# Side-chain swaps in a minibinder against a PadR family regulator

The starting design was a 94-residue minibinder, modelled with its strands and nearby loops lying against a PadR family transcriptional regulator from Bacillota.

Target sequence: MSTSQMLKGILEGCLLAIISEGEIYGYEMSEKLAKYGFTMASEGSIYPLLIRMQKEGLITSVMKESPSGPKRKYYTLTEKGEEVT

Starting binder: GPAKRAHLVLRYKGKVIAEKLIKKSEADKDGIYPLPVTYKDDDGDTQKVTAFIDLDELEAGGQNNQVAFTIANDSKKPKELDLSDFTIEAEFLN

In silico complex, binder last:
């Protein structure tokens, strides 16, 4: 396993942990990842992982408007995703 | 026979910001095609984004299928994007 593959696995775990804390969208996830020490985490780096986790059935998404803001894609864990966190 | 290519059009607030003919084989193993785009927003700021497009879902659901894509901000000073500002259209071709 390469260093890059190990970092992706750790990042996936952190994303699942963040999503387990409550419904969240990608911009907010990137901000929280920075607080966890992933200083290079950006929306562009996390979305391929989010898409893969969604295709694996670990997370699901829904489009929502906030009362005062933009439409966002919110993520939550599936039952399968809860089993792995 | 089944479509092999896709003519993609990405719009920001109705304005075309990317247009590309691709082969479906260019997508990754999950069927996702990353489309990097640079455009000028309504504030006059240059934005660098990547549209992550699920080609299978787009083919199934048609235009404005929000499940079929998302937009990541790759700018050095990113701001939150409003996904309602973006649409993706595709014509699937043999």

None of these binders was made or assayed, so every structure and binding effect here is a prediction.

On the target's helical surface, binder F52 lay against G44, Y47, P48 and I51. Binder I32, T70 and A72 extended that patch, and binder D54 formed a salt bridge with target K55. Toward the target's strands, the binder loop carrying E80, D82 and L83 ran along P70 to K73.

Each mutant was compared with the reference, meaning the best design up to that point. Swaps always name binder residues.

## D54E

Predicted binding strength for D54E was far lower than for the reference. D54, on strand 4, had paired with target K55, and the mutant could not be placed reliably on the target. Glutamate keeps the charge but adds a methylene, so the site probably depended on reach as well as charge.

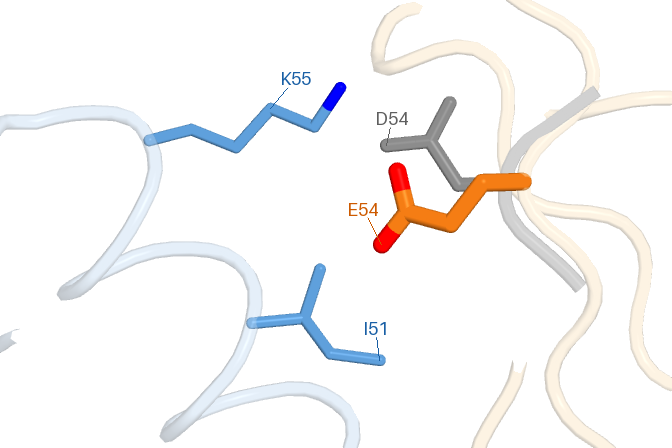
D54E overlaid on the earlier pose near target I51 and K55, with the old side chain gray, the new one orange and target residues blue. Throughout, dashed lines are the polar contacts of just the one model drawn; some don't hold up in repeat predictions, and the text doesn't count them.

## L83G

Relative to the reference, L83G made a much poorer predicted binder. This loop leucine had rested against target M63 and K73 while its backbone hydrogen-bonded to that of target K71. With glycine, no dependable binding mode emerged, plausibly because nonpolar contact was lost and the loop loosened.

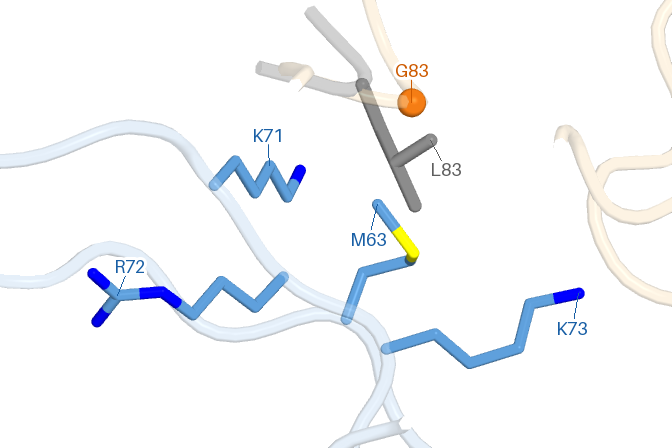
L83G beside target M63, K71, R72 and K73.

## E80I

Binding after E80I was predicted to be weaker. The loop glutamate had touched target Y27, P70 and R72 and formed a salt bridge with R72, whereas isoleucine kept only P70. Elsewhere, binder D30 reached target R52 and binder D56 paired with target K55, but these gains apparently did not make up for the losses.

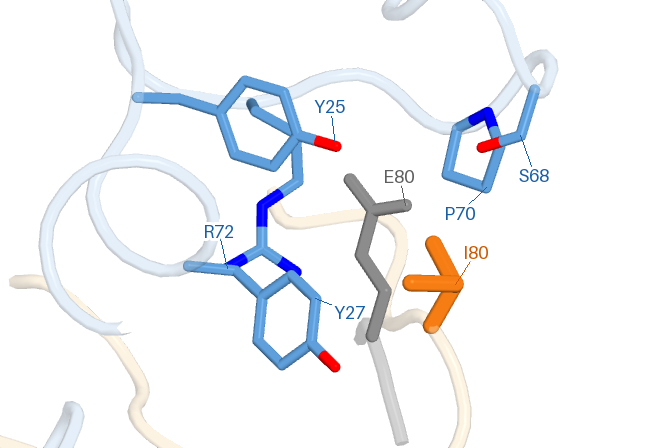
E80I with target Y25, Y27, S68, P70 and R72.

## D82W

The computed affinity of D82W trailed the reference by a wide margin. In the same loop, D82 had leaned on target P70 and hydrogen-bonded to the backbone of target K71. Tryptophan gave no trustworthy complex, and its ring system may have been too bulky for the space.

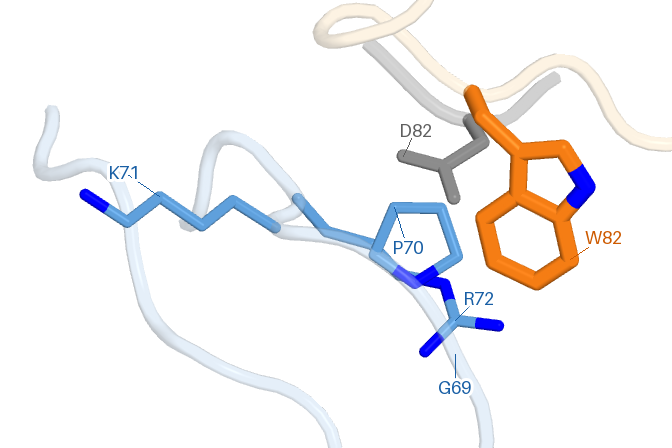
D82W near target G69, P70, K71 and R72.

## D82G

The predicted effect of D82G was strongly unfavorable for binding. Glycine removed the side chain that had met target P70 and K71, and the binder's placement became uncertain. Taken with the tryptophan result, this suggested a need for a side chain of moderate size.

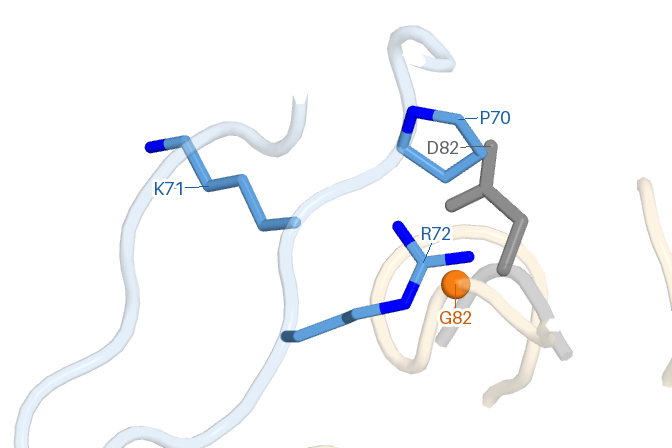
D82G near target P70, K71 and R72.

## A68S

Modelled binding strength for A68S was lower than for the reference. Neither alanine nor serine at this loop position touched the target consistently, but the backbone hydrogen bond between binder L83 and target K71 disappeared. Any effect was presumably indirect.

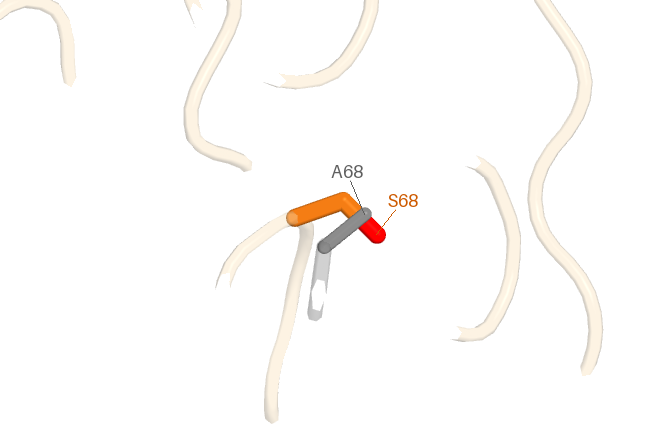
A68S, with no target residue close enough to draw.

## F52V

Against the reference, F52V was predicted to bind far more poorly. From strand 4, the phenylalanine had spanned target G44, Y47, P48 and I51, and valine left no convincing bound arrangement. A short, branched side chain probably could not cover the shallow helical surface that the ring had occupied.

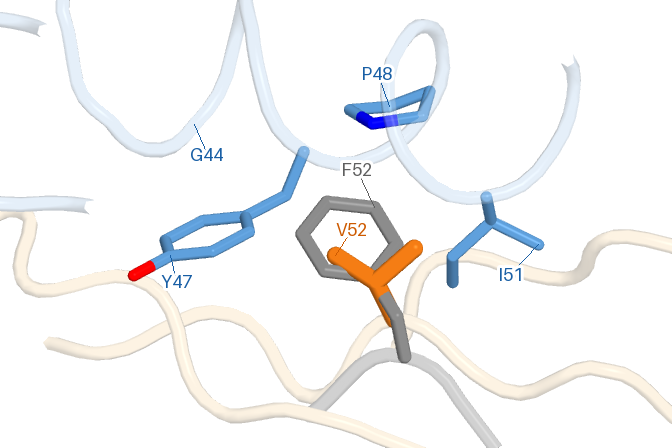
F52V facing target G44, Y47, P48 and I51.

## D82L

Binding after D82L was predicted to be stronger, and this mutant became the reference. Leucine stayed against target P70 but gave up the hydrogen bond to target K71. The backbone of binder P78 gained a hydrogen bond to target Y27. Meanwhile, binder F52 lost target I51, binder E80 lost target P70, and binder L83 lost its backbone bond to target K71.

Aspartate's hydrogen bond was therefore dispensable. A medium-sized nonpolar side chain may have suited the proline ring best, with glycine offering too little and tryptophan too much, although the shifts elsewhere complicate that reading.

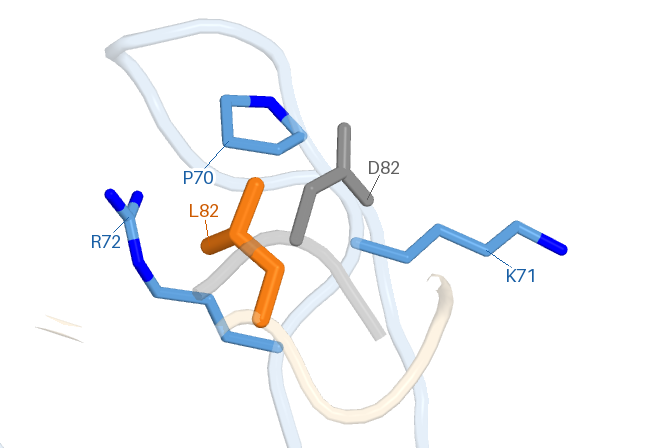
D82L alongside target P70, K71 and R72.

## T70M

The predicted affinity conferred by T70M far exceeded that of the reference. On strand 5, threonine had touched only target Y47, while methionine also reached I51 and K73. Binder D54 gained contact with target I51 too.

The long, flexible side chain likely filled space between the tyrosine ring, the isoleucine and the lysine's hydrocarbon stem. D82L+T70M was carried forward.

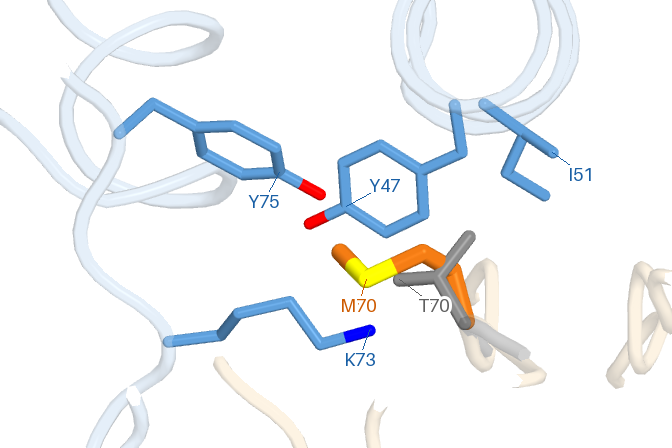
T70M among target Y47, I51, K73 and Y75.

## N73L

N73L had a strongly unfavorable computed effect on binding. N73, on strand 5, had hydrogen-bonded through its backbone to target E43, and the mutant had no well-defined position on the target. Leucine has the same backbone groups, so that contact alone did not explain the loss.

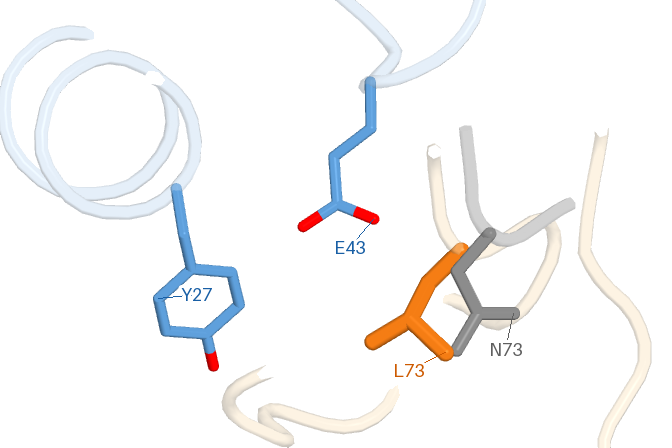
N73L near target Y27 and E43.

## I71Y

Expected binding strength for I71Y was far below that of the reference. This strand 5 isoleucine had only grazed target E43 and Y47, yet tyrosine yielded no reliable complex. Such light contact explains little, though the larger ring may have disturbed the binder's own packing.

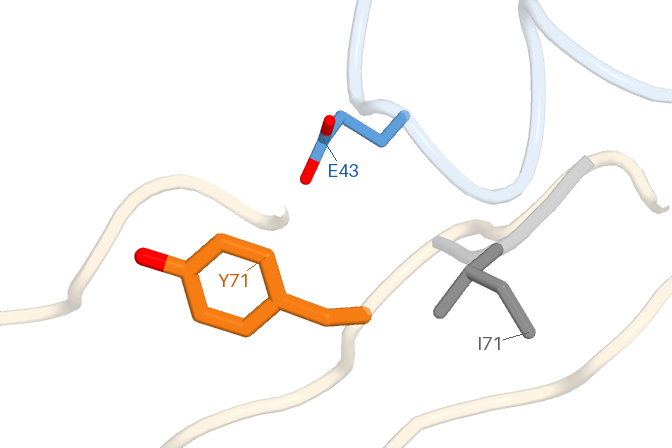
I71Y overlaid on the earlier pose near target E43.

## A68S on D82L+T70M

Relative to the reference, A68S now made a better predicted binder. Alanine had made no consistent target contact, and serine just brushed target K73, which hardly accounted for the gain.

The same swap had hurt the starting design, so its effect depended on the background, although neither earlier swap could be singled out as the cause. D82L+T70M+A68S became the reference.

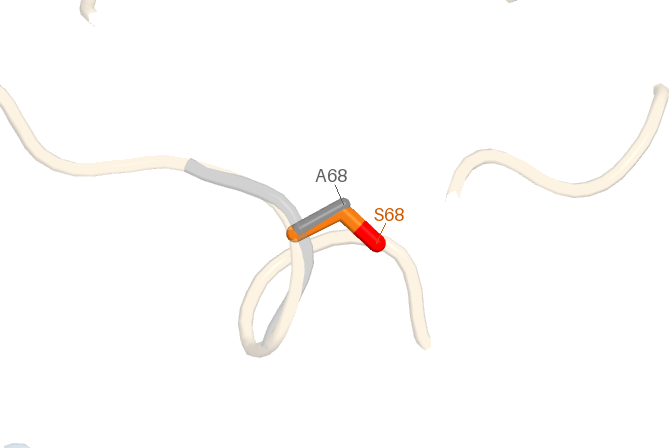
A68S in the D82L+T70M background, with no target residue near enough to show.

## L83N

Binding after L83N was computed to be much weaker. In this reference the loop leucine lay against target K73, and with asparagine the binding mode was unresolved. Since glycine and a polar residue of roughly leucine's size had both fared badly, nonpolar bulk seemed to matter here.

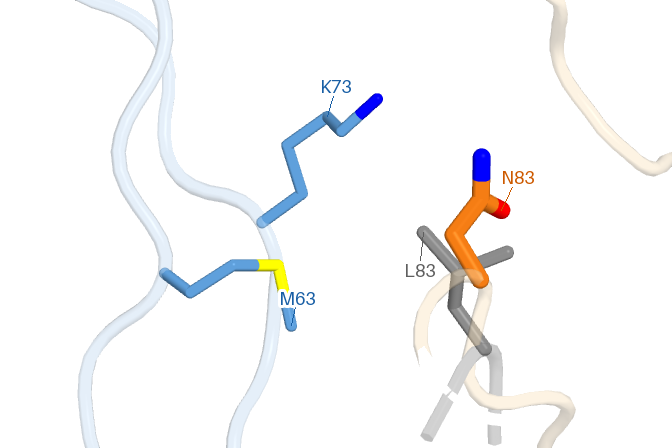
L83N beside target M63 and K73.

## A72K

The modelled affinity of A72K fell far short of the reference. The strand 5 alanine had nestled against target E43 and Y47, and lysine produced no credible docked structure. Pairing with E43 might look attractive, but there was probably too little room for a long side chain.

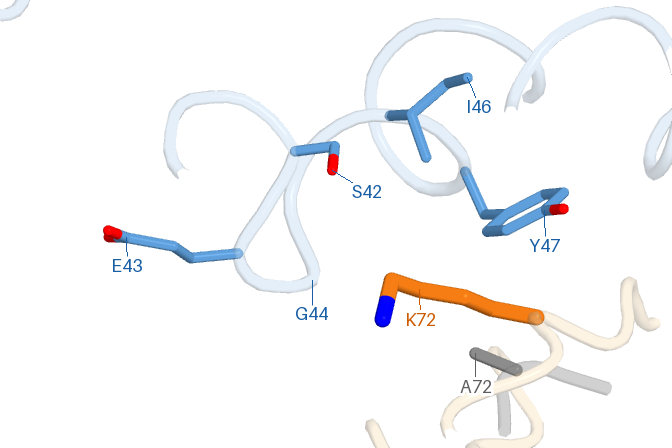
A72K with target S42, E43, G44, I46 and Y47.

## E80W

The predicted effect of E80W on binding was highly unfavorable. The loop glutamate had contacted target Y27 and formed a salt bridge with target R72, while the mutant could not be positioned with any certainty. Tryptophan can stack against arginine, but both it and isoleucine lost ground here, which pointed to a need for the negative charge.

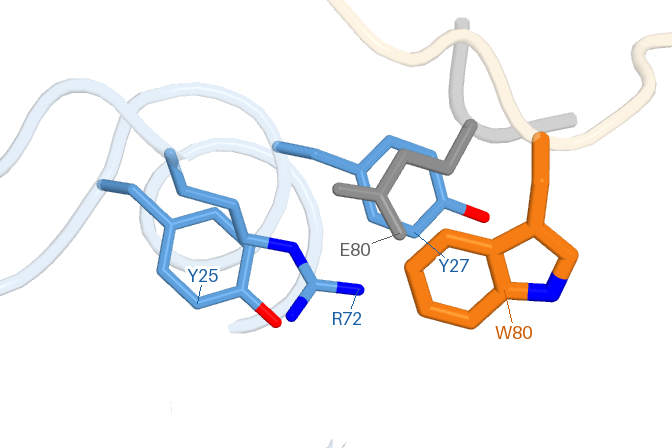
E80W overlaid on the earlier pose near target Y25, Y27 and R72.

## D56R

Predicted binding strength for D56R was far lower than for the reference. This loop aspartate had formed a salt bridge with target K55, and no reliable complex was found with arginine. Reversing the charge likely replaced attraction with repulsion.

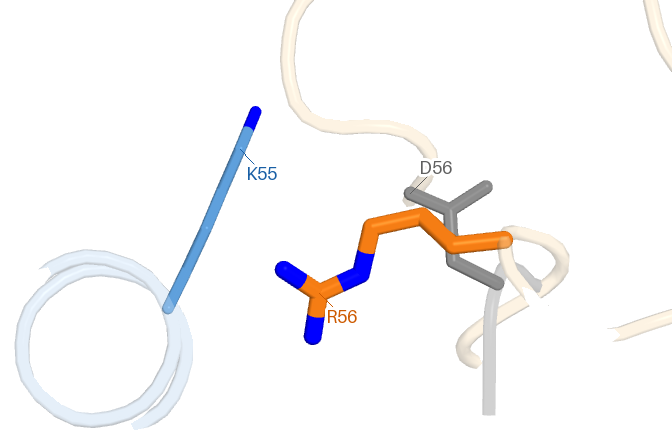
D56R near target K55.

## The final design: A68S+T70M+D82L

The best design overall carried A68S+T70M+D82L and was predicted to bind far better than the start. Its interface was modelled with confidence, and binder M70 also reached target Y75.

Final binder: GPAKRAHLVLRYKGKVIAEKLIKKSEADKDGIYPLPVTYKDDDGDTQKVTAFIDLDELEAGGQNNQVSFMIANDSKKPKELLLSDFTIEAEFLN

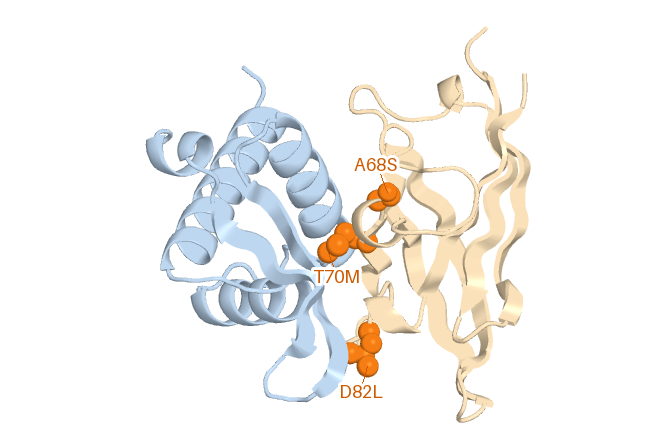
The whole final complex, with the target pale blue, the binder pale orange and the side chains changed by A68S+T70M+D82L as orange spheres.

## What this target wants from a binder

The predictions favored well-fitted nonpolar side chains at the center of the interface. That meant an aromatic ring at binder position 52 over target G44 and P48, methionine at 70 across target Y47, I51, K73 and Y75, and a small alanine at 72. In the binder loop, they favored leucines at 82 and 83 against target P70 and K73.

Around that core they favored acidic binder residues, with D54 and D56 facing target K55 and E80 facing target R72. Binder I71 and N73 were best kept, on the limited evidence available, and serine at 68 helped only once the other swaps were present.

The changes to avoid, by these predictions, were glycine at binder position 82 or 83, asparagine at 83, a smaller residue at 52, and oversized residues at 71, 72 or 82. Removing the charge at 80, reversing it at 56, or even lengthening the acid at 54 also reduced predicted binding.